# Mutations at the interface of a minibinder and a TPM domain-containing protein

The starting design is a 66-residue minibinder that lays two helices against a mostly helical stretch near the N-terminus of its target, a TPM domain-containing protein from Neisseriaceae.

Target sequence: MEQNKFKRLWQHWLHPRFRVERYLPTSDLQRISREIGLSEQNHCGQIRFVVESRYPSAEVLRGLDTRTRAWQWFGELGVWNTEMNSGVLVYISFADHAVEIVADRGIAAKVDDADWQHVCQTMREAFRQGAFVTGLENGLREVSGLLTEHLPRSEGCNGGDNELPDDVVLR

Starting design: SEALRQLELAFDLRAREIVNRVLEILREILRRSKSEGVRRLTRQLISWSQWVRQTIERWIRELRAE

This is the structural model for those sequences.
Amino acid sequence: MEQNKFKRLWQHWLHPRFRVERYLPTSDLQRISREIGLSEQNHCGQIRFVVESRYPSAEVLRGLDTRTRAWQWFGELGVWNTEMNSGVLVYISFADHAVEIVADRGIAAKVDDADWQHVCQTMREAFRQGAFVTGLENGLREVSGLLTEHLPRSEGCNGGDNELPDDVVLR
Amino acid sequence: SEALRQLELAFDLRAREIVNRVLEILREILRRSKSEGVRRLTRQLISWSQWVRQTIERWIRELRAE
């Protein structure tokens, strides 16, 4: 997993938060946040989205990869803290054009890694075309579909409603 | 918004100045170096910096067309 740190420094330096906000307006993020909550009426999972604009230069130079960063966010946002272990984090490193999905034990045991990778690929393709809001919407639809298939609310949930916040985190 | 567009444009114009200066430095290193290893690395850095510059110039054109 060698990464060209020179190229990556440029990629991160060129993506300050205000550039990300141009492509992901607050109103669109608020709408997606509502859609997360509505989707949870159909499944027993809890979905969190994080969009991170860029890393500090020191972290880029240390080689912080997007998978490790996604796990850090999974911990910091308490995605692990659900009764059914059914939290799912969708993490986007905007500067890297990378998508990581981290699923807790209760859903990871039921969904193949290939299905998660397909969602990530679909989202990255939309991002590559500049369709960032669409990419998030597609990701939500696909993750919600997987959760509904494997943890349908119609079969009952052991936890309370809405165990995690629904808001999309933009950093 | 217009304010956000102007902020982004100012950022990209400054970034173009910086990458041009980086290219000047790299070309000087390439001109002066006799080491094949240094020359090879420097050519690679020039290539990536040129790609960065093309990207910045595209963003500037898009922002001005809005």

Binder helix 1 covers target Trp10, Trp13, Leu14, Pro16 and Phe18 and forms salt bridges with Arg19 and Arg22. Helix 2 runs along target Phe6, Lys7, Trp10 and Leu14. All structures and binding changes are computed, not measured. Each design is made from, and compared with, the best one so far, called the template.

## Helix 2 and the target arginines

Binding to the target under p.Trp48Ala is predicted to improve. On binder helix 2, Trp48 rests against target Asn4 and Phe6, whereas Ala48 meets Gln3, Phe6 and Lys7. The small side chain may let the helices settle closer together. This design becomes the template.

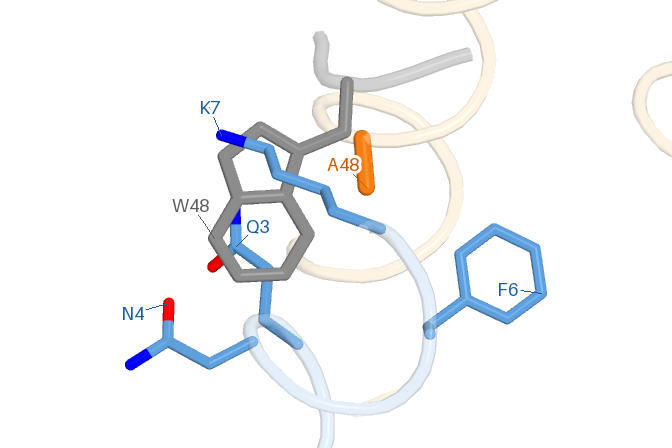
The p.Trp48Ala site, with the old side chain in gray, the new one in orange and target Gln3, Asn4, Phe6 and Lys7 in blue. The close-ups each come from a single predicted structure, whose polar contacts are dashed; the discussion ignores those that don't recur across predictions.

With p.Asp12Leu/p.Leu63Glu in place, the modelled binder appears to underperform the template. Glu63 on helix 2 gains a salt bridge to target Arg22, but Leu12 on helix 1 only grazes target Arg19, with which the aspartate pairs. Replacing that polar contact with a poorly packed leucine may outweigh the gain, although neither mutation is tested alone.

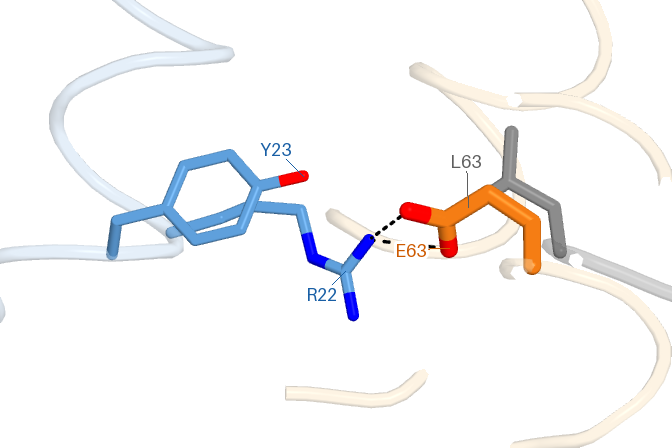
The p.Leu63Glu site beside target Arg22 and Tyr23.

With p.Val52Phe in place, predicted binding falls sharply. Val52 on helix 2 touches target Trp10, and the phenylalanine also reaches Trp13 and Leu14. Despite the added contacts, the ring is probably too bulky for this space and shifts the helix.

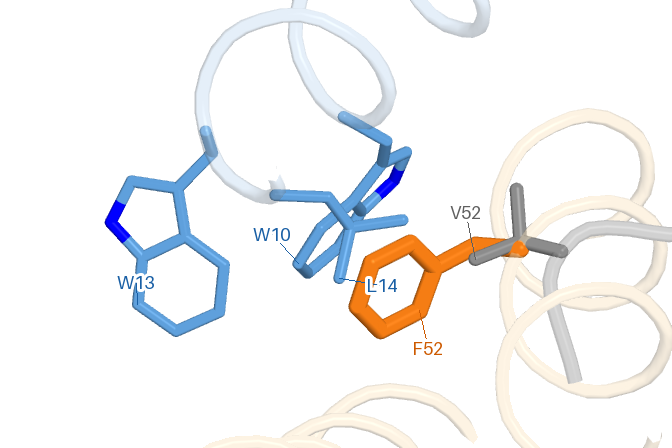
The p.Val52Phe site with target Trp10, Trp13 and Leu14.

## The two ends of helix 1

Relative to the template, p.Arg31Lys is expected to bind about the same. Neither side chain makes a lasting target contact from the far end of helix 1, and the template keeps arginine.

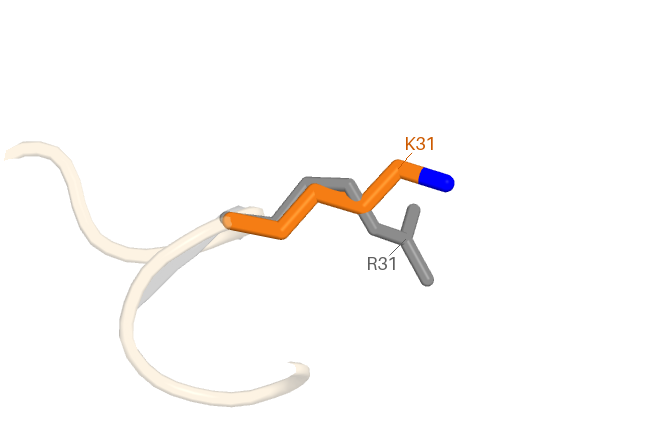
The p.Arg31Lys site, with no target residue near enough to draw.

Computed affinity following p.Leu4Gln turns out lower. Leu4, early in helix 1, lies against target Arg22, while glutamine only brushes Phe18 and Glu21. The salt bridge from binder Glu8 to target Arg19 also disappears. A polar amide seems a poor substitute for leucine's packing.

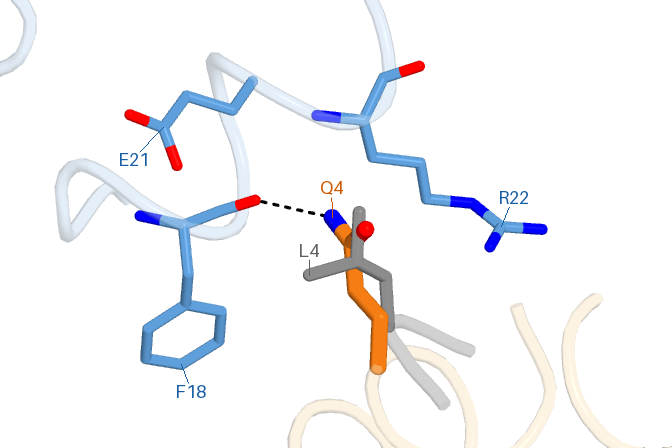
The p.Leu4Gln site with target Phe18, Glu21 and Arg22.

At the same position, p.Leu4Met weakens predicted affinity for the target. Methionine leans on target Phe18 instead of Arg22. Both replacements lose the Arg22 contact, suggesting that leucine's branched shape matters and that hydrophobicity alone is not enough.

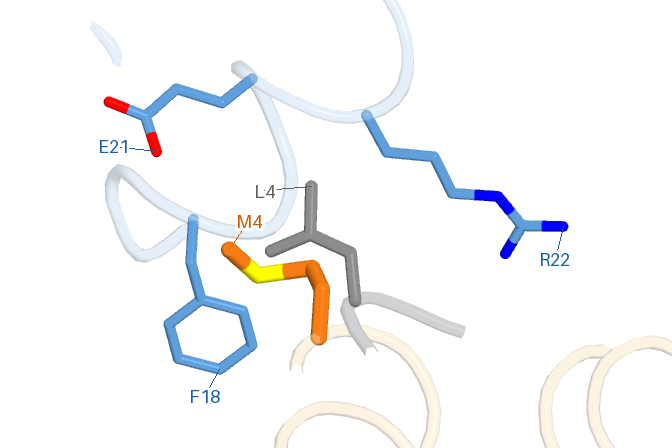
The p.Leu4Met site with target Phe18, Glu21 and Arg22.

## Around the target tryptophans

Binding under p.Ile18Leu/p.Ser49Phe is predicted to be severely impaired. In the template, Ile18 on helix 1 contacts target Trp13, and Ser49 on helix 2 just reaches target Phe6. The mutant cannot be placed reliably on the target, so its contacts offer no explanation. Crowding by the new ring is plausible, but either mutation could be responsible.

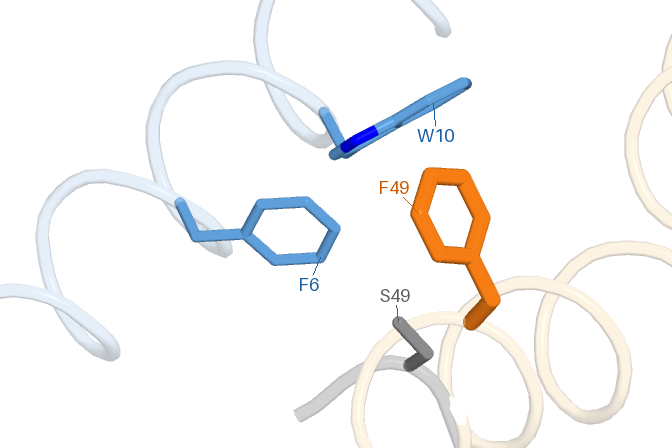
The p.Ser49Phe site with target Phe6 and Trp10.

With p.Val52Ala in place, the modelled binder appears to outbind the template. Alanine still touches target Trp10, which gains a hydrogen bond from binder Ser49. Binder Leu41 and Gln44 now reach target Phe6, although binder Ala15 leaves target Trp13. Alanine thus ranks above valine, and valine far above phenylalanine, suggesting that less bulk lets helix 2 seat better. The template now carries p.Trp48Ala/p.Val52Ala.

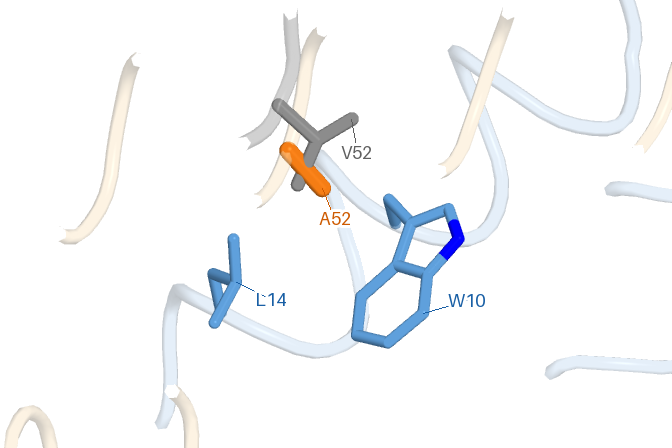
The p.Val52Ala site with target Trp10 and Leu14.

## The target surface from Leu14 to Arg22

With p.Asp12Tyr/p.Glu66Gln in place, predicted binding stays about level. Tyr12 gives up the salt bridge to target Arg19 but packs against target Leu14 and hydrogen-bonds to its backbone. At the binder's C-terminus, Gln66 holds target Arg22 by a hydrogen bond instead of a salt bridge. The new contacts may compensate for the lost ones. Neither mutation is kept.

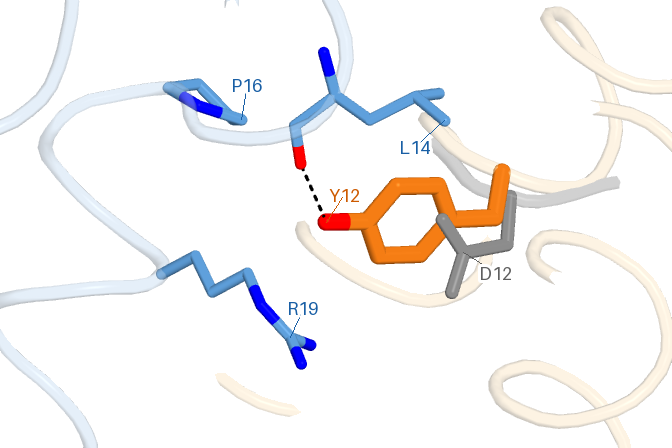
The p.Asp12Tyr site with target Leu14, Pro16 and Arg19.

Relative to the template, p.Leu7Lys/p.Glu66Gln is expected to bind much the same. The new lysine on helix 1 retains leucine's contact with target Phe18, presumably through its aliphatic stem, and Gln66 again hydrogen-bonds to target Arg22. The template is unchanged.

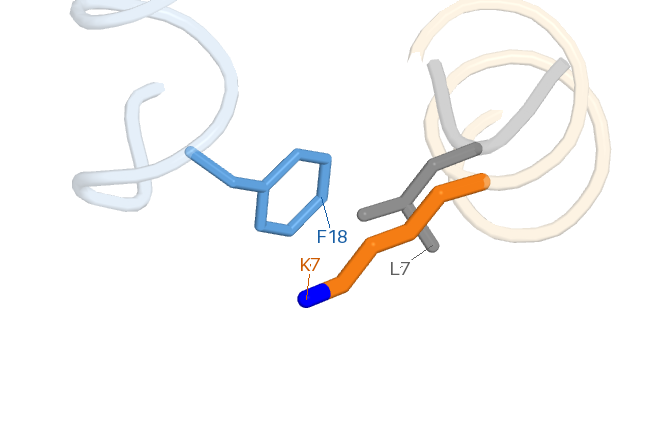
The p.Leu7Lys site beside target Phe18.

Computed affinity following p.Ile56Leu turns out essentially unchanged. Both isomers reach target Leu14 from helix 2, so this contact seems tolerant of where the side chain branches. Isoleucine stays.

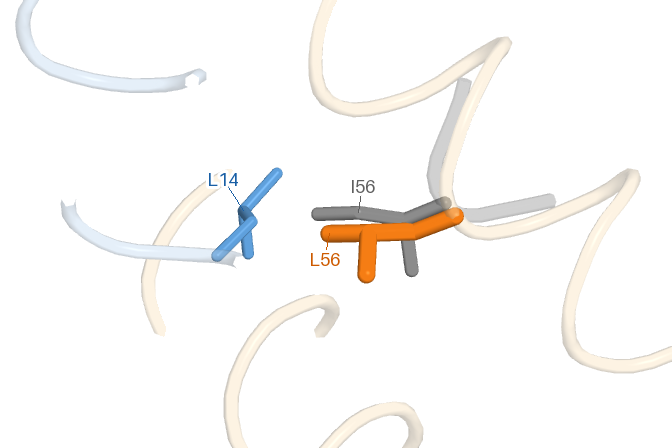
The p.Ile56Leu site beside target Leu14.

The mutation p.Phe11Tyr leaves predicted affinity roughly as it is. Phe11 on helix 1 sits among target Leu14, Pro16 and Phe18. Tyrosine keeps the latter two and hydrogen-bonds to target Arg54 and the Trp13 backbone. These bonds may only repay the lost packing and the cost of desolvating a hydroxyl. The template retains phenylalanine.

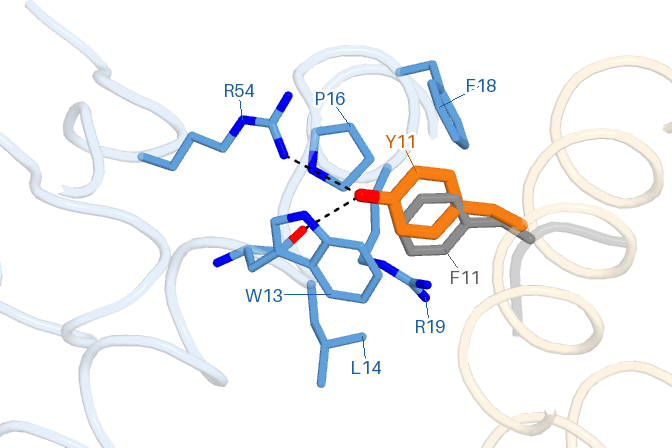
The p.Phe11Tyr site with target Trp13, Leu14, Pro16, Phe18, Arg19 and Arg54.

Binding under p.Leu7Met is predicted to be preserved. Like leucine and lysine, methionine lies against target Phe18, which apparently accepts various long side chains here. A hydrogen bond appears between binder Ser47 and target Gln3 without evident benefit, and the mutation is not kept.

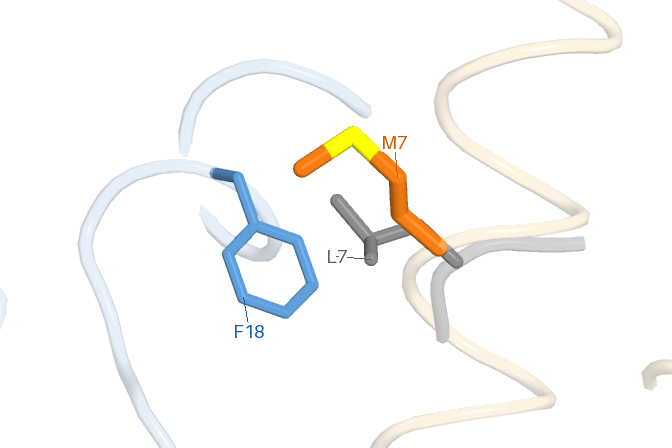
The p.Leu7Met site beside target Phe18.

With p.Glu8Asp in place, the modelled binder appears to match the template. Glu8 on helix 1 packs against target Phe18, Arg19 and Arg22 and pairs with both arginines. The shorter aspartate loses the packing but keeps the salt bridges, which seem sufficient to hold the level. Glutamate remains in the template.

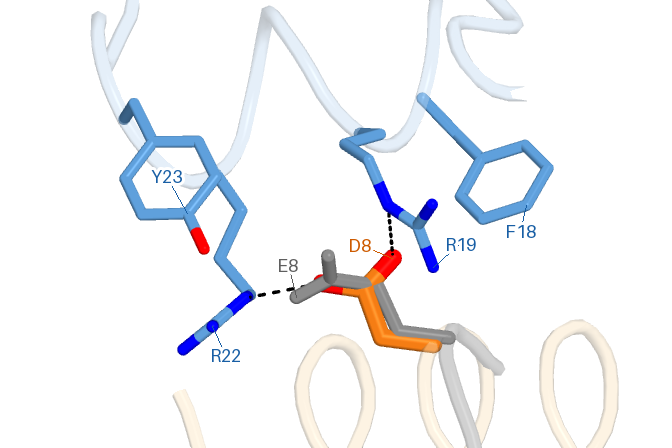
The p.Glu8Asp site with target Phe18, Arg19, Arg22 and Tyr23.

With p.Glu8Val/p.Leu45Met in place, predicted binding rises. Val8 forfeits the salt bridges but still packs against target Phe18, Arg19 and Arg22, while binder Leu4 gains contact with target Phe18 and Glu21. On helix 2, Met45 meets target Phe6 as leucine does. A snugger nonpolar patch around Phe18 could explain the gain, as could a better fit on Phe6, and the two effects cannot be separated. Both mutations enter the template.

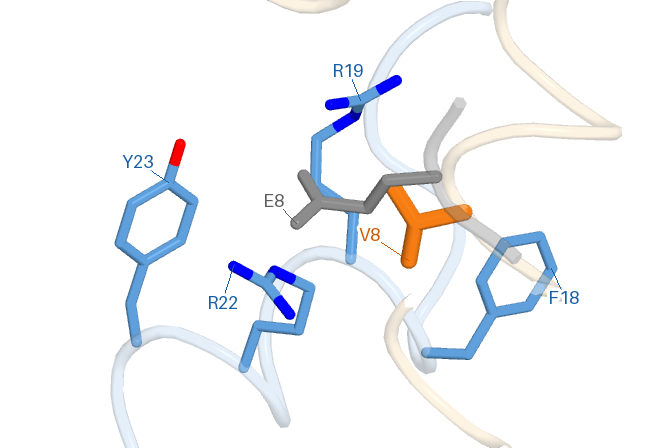
The p.Glu8Val site with target Phe18, Arg19, Arg22 and Tyr23.

Relative to this template, p.Phe11Val is expected to bind worse. Valine touches target Phe18 but no longer reaches Leu14 or Pro16, and binder Leu4 and Leu7 both lose Phe18. An aromatic ring, whether phenylalanine or tyrosine, probably anchors this part of helix 1. The mutation is dropped.

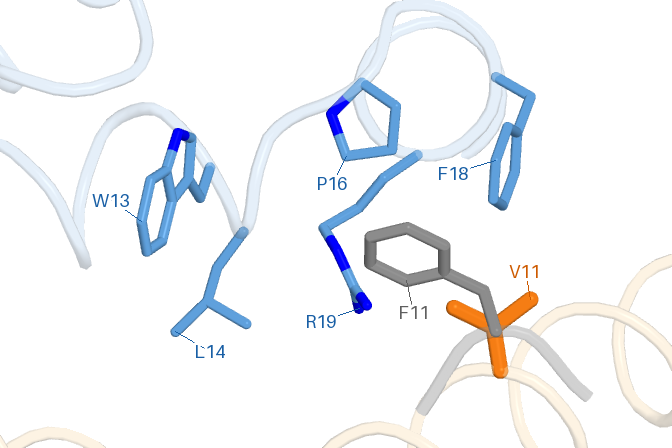
The p.Phe11Val site with target Trp13, Leu14, Pro16, Phe18 and Arg19.

## The whole interface

The best design carries p.Glu8Val/p.Leu45Met/p.Trp48Ala/p.Val52Ala. It is predicted to bind far better than the start, with a confidently modelled interface.

Final design: SEALRQLVLAFDLRAREIVNRVLEILREILRRSKSEGVRRLTRQMISASQWARQTIERWIRELRAE

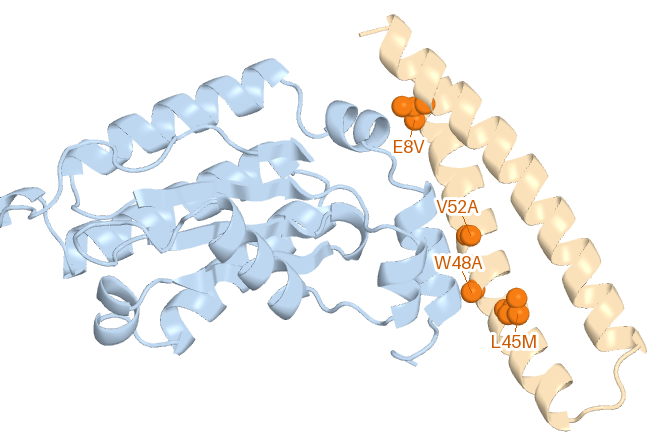
The final complex, with the target in pale blue, the binder in pale orange and side chains that differ from the start as orange spheres.

On binder helix 2, the predictions favor small side chains facing target Phe6 and Trp10: alanine at 48 and 52, alongside the hydrogen-bonding Ser49. Isoleucine or leucine at 56 covers target Leu14. Binder Trp51 and Trp59 also pack against the target, though neither is varied.

On helix 1, they favor leucine at 4 and an aromatic ring at 11 around target Phe18, while position 7 accepts several long side chains. Val8 is favored in combination with Met45 on helix 2. Salt bridges to target Arg19 and Arg22 appear replaceable where packing or hydrogen bonds stand in for them.

The predictions argue against bulk at binder positions 48 and 52, glutamine or methionine at 4, valine at 11, and the pairs p.Asp12Leu/p.Leu63Glu and p.Ile18Leu/p.Ser49Phe. Overall, they favor a close, largely nonpolar fit that leaves room for the target's aromatic side chains.